User: A serine at the start of a helix sits in the middle of this site on a bacterial carrier domain-containing protein. The binder is an antibody Fv.

Target: MDIKEKLAALEDMMELDAGTLTPETLLSDIEEWDSLSALSYVVMMKDDFGKKVTGDVVRGFKTVKDIMDTME

Starting design: VH: EVQLVQSGAEVKKPGESLKISCKGSGYTFEDYLIGWVRQMPGKGLEWMGDIVPFTGFTTYSEKFKVQVTISADKSISTAYLQWSSLKASDTAMYYCARAGDQSYRTLYGDLDYWGQGTLVTVSS VL: DIVMTQTPLSLSVTPGQPASISCRSSQSLLRRDGGNALHWYLQKPGQSPQLLIYKASDRFSGVPDRFSGSGSGTDFTLKISRVEAEDVGVYYCSQNKRSPRTFGQGTKVEIK

In silico complex, binder last:
Amino acid sequence: MDIKEKLAALEDMMELDAGTLTPETLLSDIEEWDSLSALSYVVMMKDDFGKKVTGDVVRGFKTVKDIMDTME
Amino acid sequence: EVQLVQSGAEVKKPGESLKISCKGSGYTFEDYLIGWVRQMPGKGLEWMGDIVPFTGFTTYSEKFKVQVTISADKSISTAYLQWSSLKASDTAMYYCARAGDQSYRTLYGDLDYWGQGTLVTVSS
Amino acid sequence: DIVMTQTPLSLSVTPGQPASISCRSSQSLLRRDGGNALHWYLQKPGQSPQLLIYKASDRFSGVPDRFSGSGSGTDFTLKISRVEAEDVGVYYCSQNKRSPRTFGQGTKVEIK
């Protein structure tokens, strides 16, 4: 996935309008980044990328880029 | 079947600490969100916050963010709600509830199963 | 925060008669897939809340078909086609479109 596709997938997961996110966006500034979104991310990584993400990885995210870097 | 069983009623004094528990059974505990809901005597329902035990990720209502700590121990299928220093205004019924899981693309977060409640009374 | 407003706050119903409860949100609860993040709960006297209706109109397992939900966006309705004694309690609507999750004030339903 390229950068544009990763951003679109995250916007869809968090119910955000297209173009809302950048890689530099702080997760702390996104109200939609909550416990349900984090769970949705874990499911996406398993289903779409075949990866079992640990709780430590999710807790360490600060920016949208941190999430994007795992989506491979 | 799915059950959420909470710890028993508590009578405390202002300034004391407290940790109450919510144990889930009949499902894969760590994969579902557990939320905490307060009901003050004679009042409605207030969402306090929640946790996904698998990740430990927590979300708090701004009102409760500095007042309580939400945690979980997935090895014993248990979520916790904790105060470091209780106030008389913390007197309330506290419920835990599980969010129903949809697909990751359509999570609606309905609270499908609820614990029996833990009555916390704080008085001098 | 999304404000949830219920009307009426109290309802006294003759047994066997219909009841209707309105819930309005300060913002749209419509999600991209066309569903609404609006749920109804019943708290019977002395009991924990229980889920009745999720996604505005879907009945939860074991909920009688006399309960129905409708509406979309900001305006929602819970209907009880024939109120029974066991339906007494406080009904809450709740949204989970935006954090923080919020509840309406509750509608107390009594039998007269």

How do they meet?

Model: All structures and outcomes here are computed, and none has been checked by experiment. Numbering runs sequentially along each chain.

That serine, target Ser35, hydrogen-bonds with heavy-chain Asp50, Thr59 and the Phe57 backbone in CDR-H2. CDR-H3 lies along the helix from target Leu36 to Asp48, while light-chain arginines pair with target Asp12, Glu15 and Glu32.

User: What does leucine in place of heavy-chain Tyr104 do to affinity?

Model: It raises predicted affinity, making this variant the current lead. The CDR-H3 tyrosine lies against target Ser40, Val43 and Met44 and hydrogen-bonds to Asp48, whereas leucine only grazes Val43. The gain may arise elsewhere: heavy-chain Gln102 now meets target Val43, and light-chain Lys97 meets target Glu15.

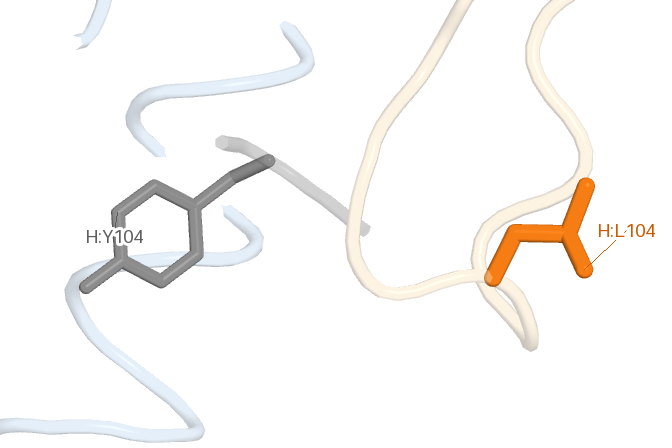
Leucine (orange) in place of heavy-chain Tyr104 (gray), with the old binder overlaid on the new pose and no target residue (otherwise blue) near enough to draw. These views use one predicted model apiece and draw its polar contacts as dashes; only those that persist from model to model count as bonds in the text.

User: True or false: histidine in place of heavy-chain Tyr108 loosens binding.

Model: True, predicted binding is far weaker. This CDR-H3 tyrosine only brushes target Leu36, but histidine makes no stable contact, and other heavy-chain contacts with target Ser35, Leu39 and Val43 disappear. The tyrosine may support the loop's shape.

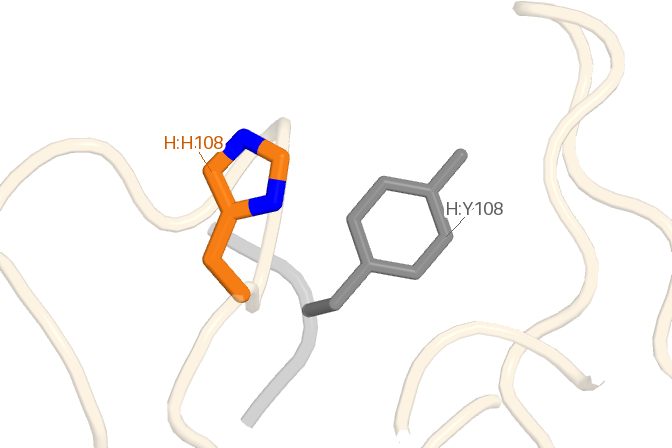
Histidine in place of heavy-chain Tyr108, with the old binder overlaid on the new pose.

User: With isoleucine in place of heavy-chain Gly100 and glutamate in place of Gly109, is binding more or less avid?

Model: Much less avid, by prediction. These CDR-H3 glycines skim target Leu39 and Leu36 respectively, and neither replacement holds a contact. Light-chain Ser99 gains target Asp34, but heavy-chain Thr59 loses its backbone hydrogen bond to target Ser35. One or both positions may lack room for a side chain.

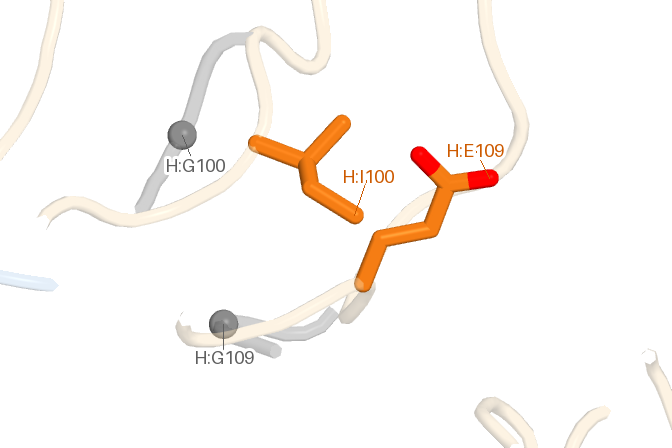
Isoleucine and glutamate in place of heavy-chain Gly100 and Gly109, with the old binder overlaid on the new pose.

User: Glutamate in place of heavy-chain Phe54, with valine in place of Thr55: worth it?

Model: Probably, as a gain is predicted, and this becomes the current lead. In CDR-H2, phenylalanine's contacts with target Val53, Thr54 and Gly55 give way to glutamate's with Val42. Valine drops threonine's backbone hydrogen bond to target Arg59 but keeps Val58 and adds Val42, Val53 and Gly55, a nonpolar patch that plausibly suits it. Heavy-chain Asp31 also gains a salt bridge with target Lys46. Neither substitution can be credited alone.

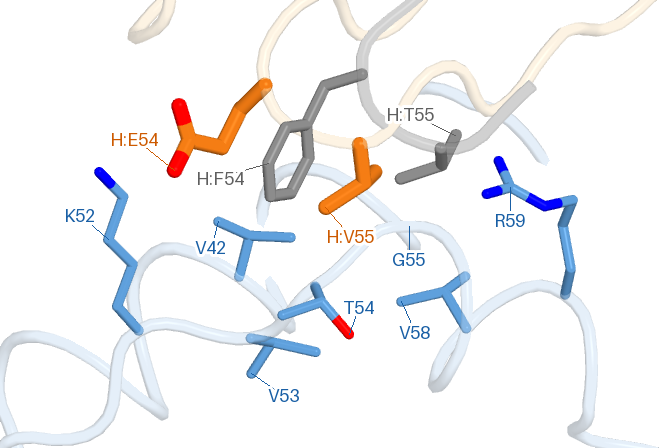
Glutamate and valine in place of heavy-chain Phe54 and Thr55, near target Val42, Val53 and Val58.

User: Does isoleucine in place of heavy-chain Val55 damage the interface?

Model: No, binding is expected to hold. Isoleucine keeps valine's contacts, adding target Thr54 and a backbone hydrogen bond to Arg59 without evident benefit. Valine stays.

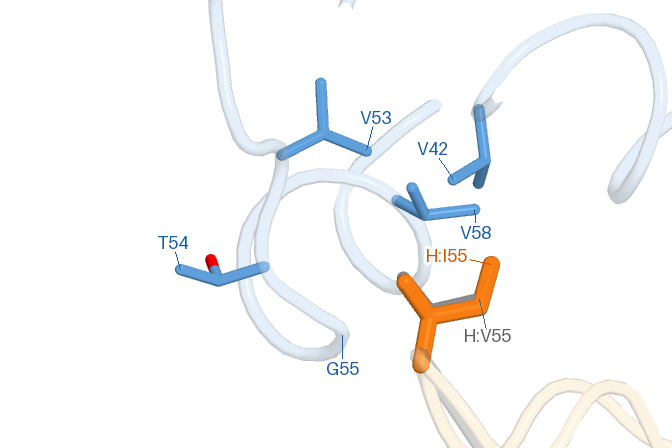
Isoleucine in place of heavy-chain Val55, near target Val42, Val53 and Val58.

User: How does tryptophan in place of heavy-chain Tyr32 affect affinity?

Model: Predicted affinity holds steady, so tyrosine remains. Either ring at this CDR-H1 position only grazes target Leu39, so the extra bulk seems to go unused.

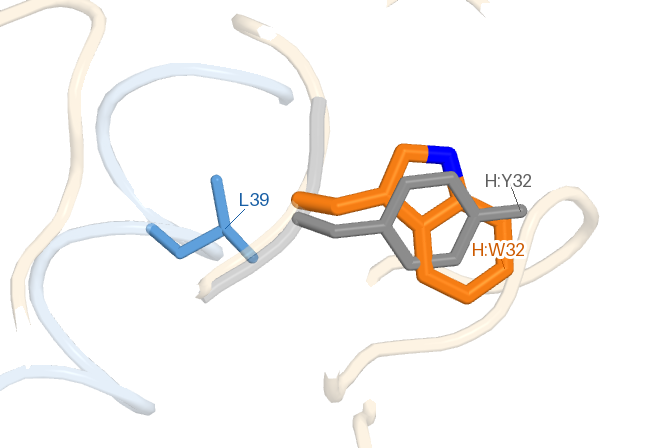
Tryptophan in place of heavy-chain Tyr32, near target Leu39.

User: True or false: aspartate in place of heavy-chain Leu33, with glycine in place of light-chain Arg32, weakens binding.

Model: True, the predicted loss is large. The CDR-H1 leucine rests on target Ser35, Leu36 and Leu39, and the CDR-L1 arginine engages target Asp12, Glu15 and Leu16. The variant cannot be placed reliably, so its contacts are unknown. A charge against two leucines is plausibly costly, though glycine could also loosen its loop.

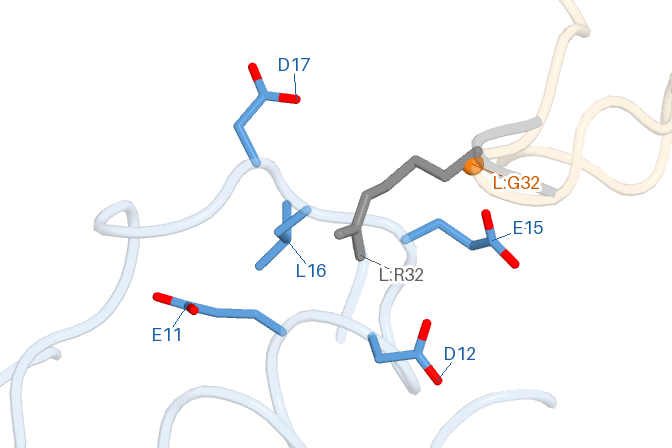
Glycine in place of light-chain Arg32, near target Asp12, Glu15 and Leu16.

User: Is binding more or less avid with just asparagine in place of light-chain Arg32?

Model: About equally avid in the model, and arginine stays. Asparagine loses the salt bridge to target Asp12 but preserves the backbone-mediated hydrogen bonds with Glu15 and Leu16, suggesting the charge is dispensable.

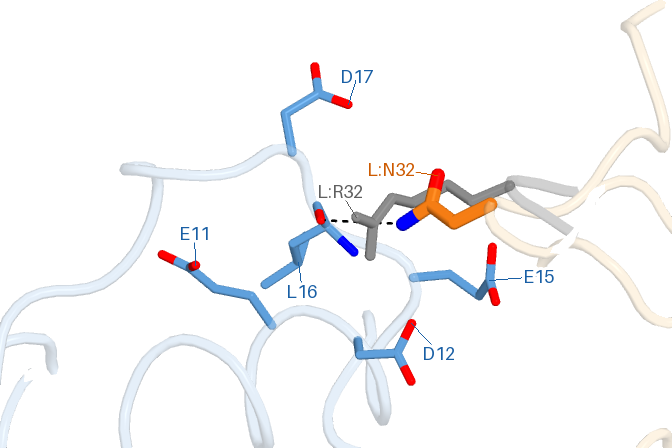
Asparagine in place of light-chain Arg32, near target Asp12, Glu15 and Leu16.

User: Is tyrosine in place of heavy-chain Leu104, with isoleucine in place of Leu107, worthwhile?

Model: Probably, since predicted binding improves, and both enter the current lead. Where leucine meets only target Val43, tyrosine also reaches Ser40 and Met44 and hydrogen-bonds to Asp48. Isoleucine retains the contacts with target Leu36 and Leu39, and heavy-chain Glu30 gains salt bridges to target Lys46 and Lys52. Because removing this tyrosine helps the starting design, the gain may depend on isoleucine or the altered CDR-H2.

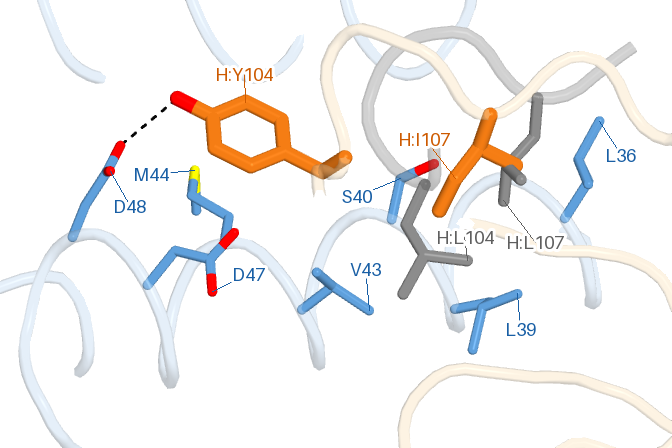
Tyrosine and isoleucine in place of heavy-chain Leu104 and Leu107, near target Leu36, Leu39, Val43 and Asp48.

User: Does leucine in place of heavy-chain Glu54, with threonine in place of Val55, harm the interface?

Model: Yes, modelled binding suffers badly. Leucine keeps target Val42 and adds Lys52, but threonine lets go of Val42, Val53 and Gly55 while regaining the Arg59 backbone bond. Heavy-chain Glu30 also loses target Lys46. Thinner nonpolar packing, less negative charge near the lysines, or both could be responsible.

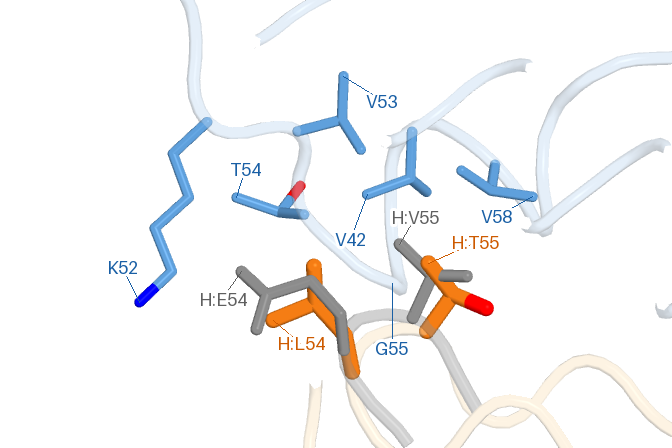
Leucine and threonine in place of heavy-chain Glu54 and Val55, near target Val42, Lys52 and Val58.

User: What happens to affinity with isoleucine in place of heavy-chain Leu33 and methionine in place of Phe57?

Model: It is predicted to fall. Isoleucine keeps leucine's partners, while methionine retains target Trp33, Asp34 and Ala38 but misses Ser35. Heavy-chain Glu30 loses both salt bridges, and Thr59 its backbone bond to target Ser35. A flat ring may seat this region better than a flexible chain.

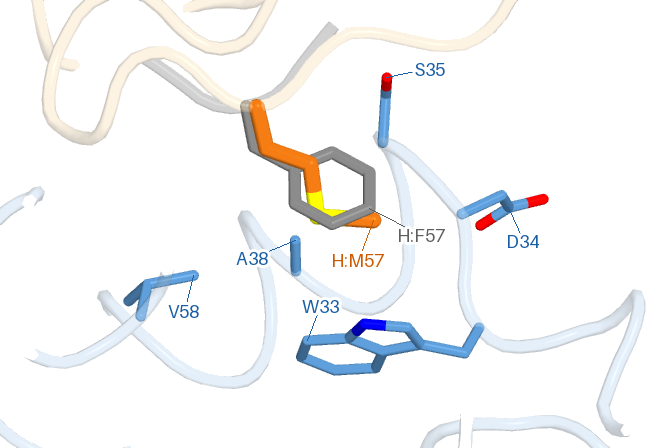
Methionine in place of heavy-chain Phe57, near target Trp33, Asp34, Ser35 and Ala38.

User: True or false: tyrosine in place of heavy-chain Val55, with alanine in place of Ile107, gives looser binding.

Model: True, far looser by prediction. Tyrosine reaches target Leu39 and Arg59 but leaves Val53 and Val58, and alanine loses hold of Leu36 and Leu39. Heavy-chain Phe57 gains contacts, yet Glu30 and Asp31 lose their salt bridges. Tyrosine may be too large, alanine too small, or both.

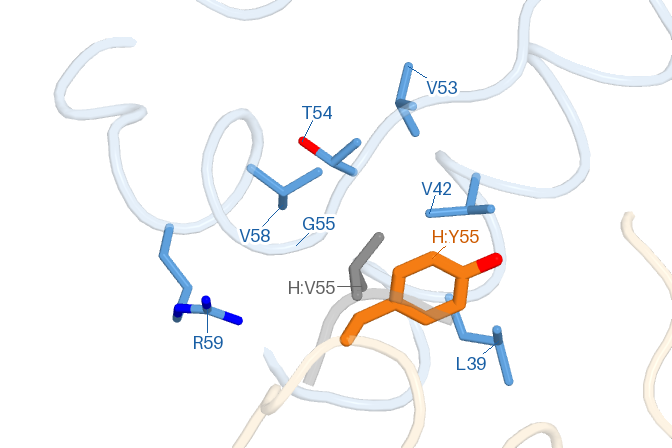
Tyrosine in place of heavy-chain Val55, near target Leu39, Val42, Gly55 and Arg59.

User: Does proline in place of heavy-chain Tyr32, with arginine in place of Phe57, make binding more or less avid?

Model: Far less avid in the model. Proline loses tyrosine's faint contact with target Leu39. Arginine still meets target Asp34, Ser35 and Ala38, but hydrogen-bonds to the Trp33 backbone instead of packing there. Other heavy-chain links to target Ser35, Leu39 and Lys46 break. Proline may distort CDR-H1, or arginine may mimic the ring poorly.

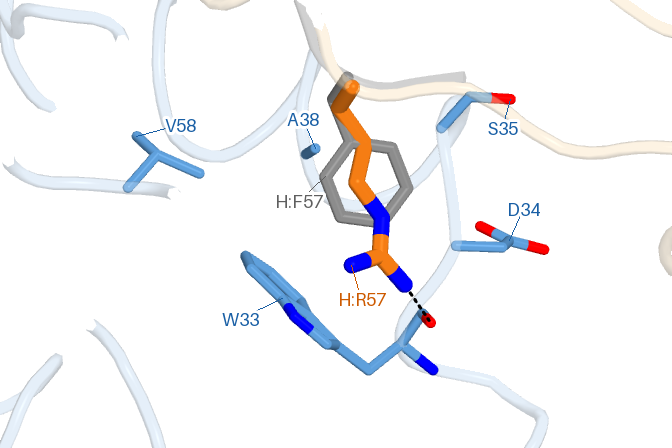
Arginine in place of heavy-chain Phe57, near target Trp33, Asp34, Ser35 and Ala38.

User: Valine in place of light-chain Asn96: worth it?

Model: Not for binding, as no change is expected. Either CDR-L3 residue just brushes target Leu36. Heavy-chain Arg105 loses its salt bridge to target Asp48 at no apparent cost.

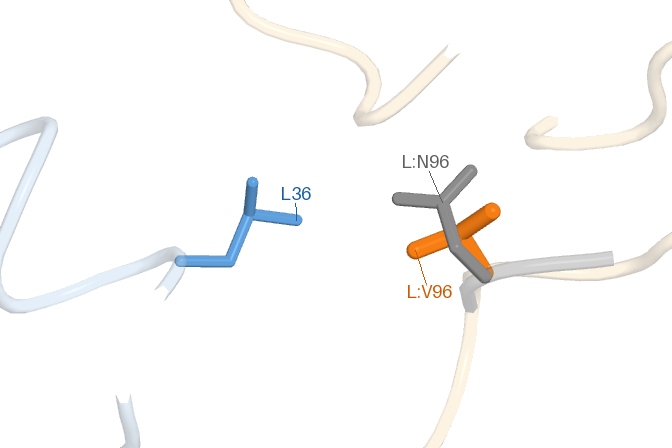
Valine in place of light-chain Asn96, near target Leu36.

User: Does alanine in place of heavy-chain Val52, with lysine in place of Phe57, damage the interface?

Model: Yes, binding is predicted to suffer. Alanine keeps target Leu39 but loses Ser35, while lysine retains the ring's partners. Heavy-chain Glu30's salt bridges and Thr59's backbone bond vanish, suggesting that CDR-H2 sits less snugly.

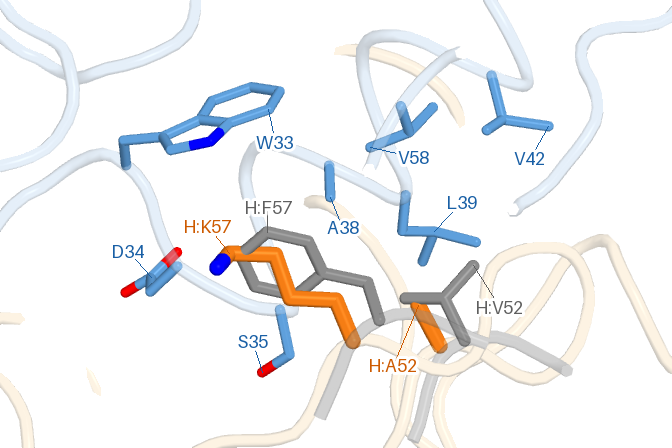
Alanine and lysine in place of heavy-chain Val52 and Phe57, near target Trp33, Ser35 and Leu39.

User: Which design is best overall?

Model: The current lead, whose heavy chain carries glutamate in place of Phe54, valine in place of Thr55 and isoleucine in place of Leu107, with Tyr104 restored. Its interface is confidently modelled, and its predicted binding is far better than the starting design's.

Final design: VH: EVQLVQSGAEVKKPGESLKISCKGSGYTFEDYLIGWVRQMPGKGLEWMGDIVPEVGFTTYSEKFKVQVTISADKSISTAYLQWSSLKASDTAMYYCARAGDQSYRTIYGDLDYWGQGTLVTVSS VL: DIVMTQTPLSLSVTPGQPASISCRSSQSLLRRDGGNALHWYLQKPGQSPQLLIYKASDRFSGVPDRFSGSGSGTDFTLKISRVEAEDVGVYYCSQNKRSPRTFGQGTKVEIK

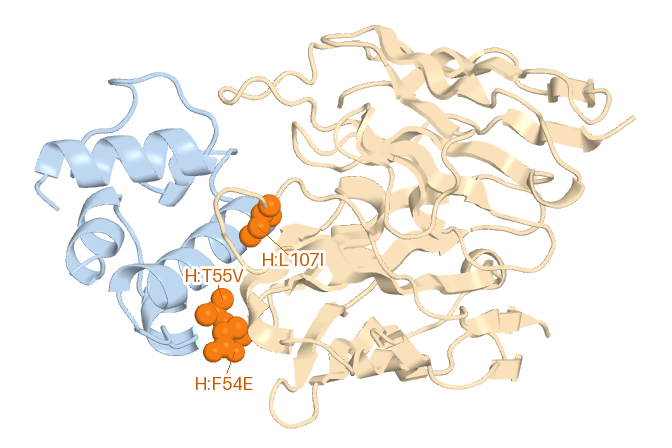
The final complex, with the target pale blue, the binder pale orange and side chains that differ from the start as orange spheres.

User: What does this target want from a binder?

Model: The predictions favor enclosing target Ser35 with polar heavy-chain Asp50 and Thr59 and nonpolar Leu33, Val52 and Phe57. They favor valine or isoleucine at heavy-chain 55 for the target's valine patch, a branched nonpolar residue at heavy-chain 107 for target Leu36 and Leu39, and acidic residues near target Lys46 and Lys52. Heavy-chain 104 takes leucine or tyrosine depending on context, and light-chain 32 appears not to need its charge.

They disfavor histidine at heavy-chain 108. Judging only from paired substitutions, the other heavy-chain changes to avoid are enlarging Gly100 and Gly109, putting aspartate at 33, replacing Phe57, shrinking 52 or 107, and placing tyrosine at 55.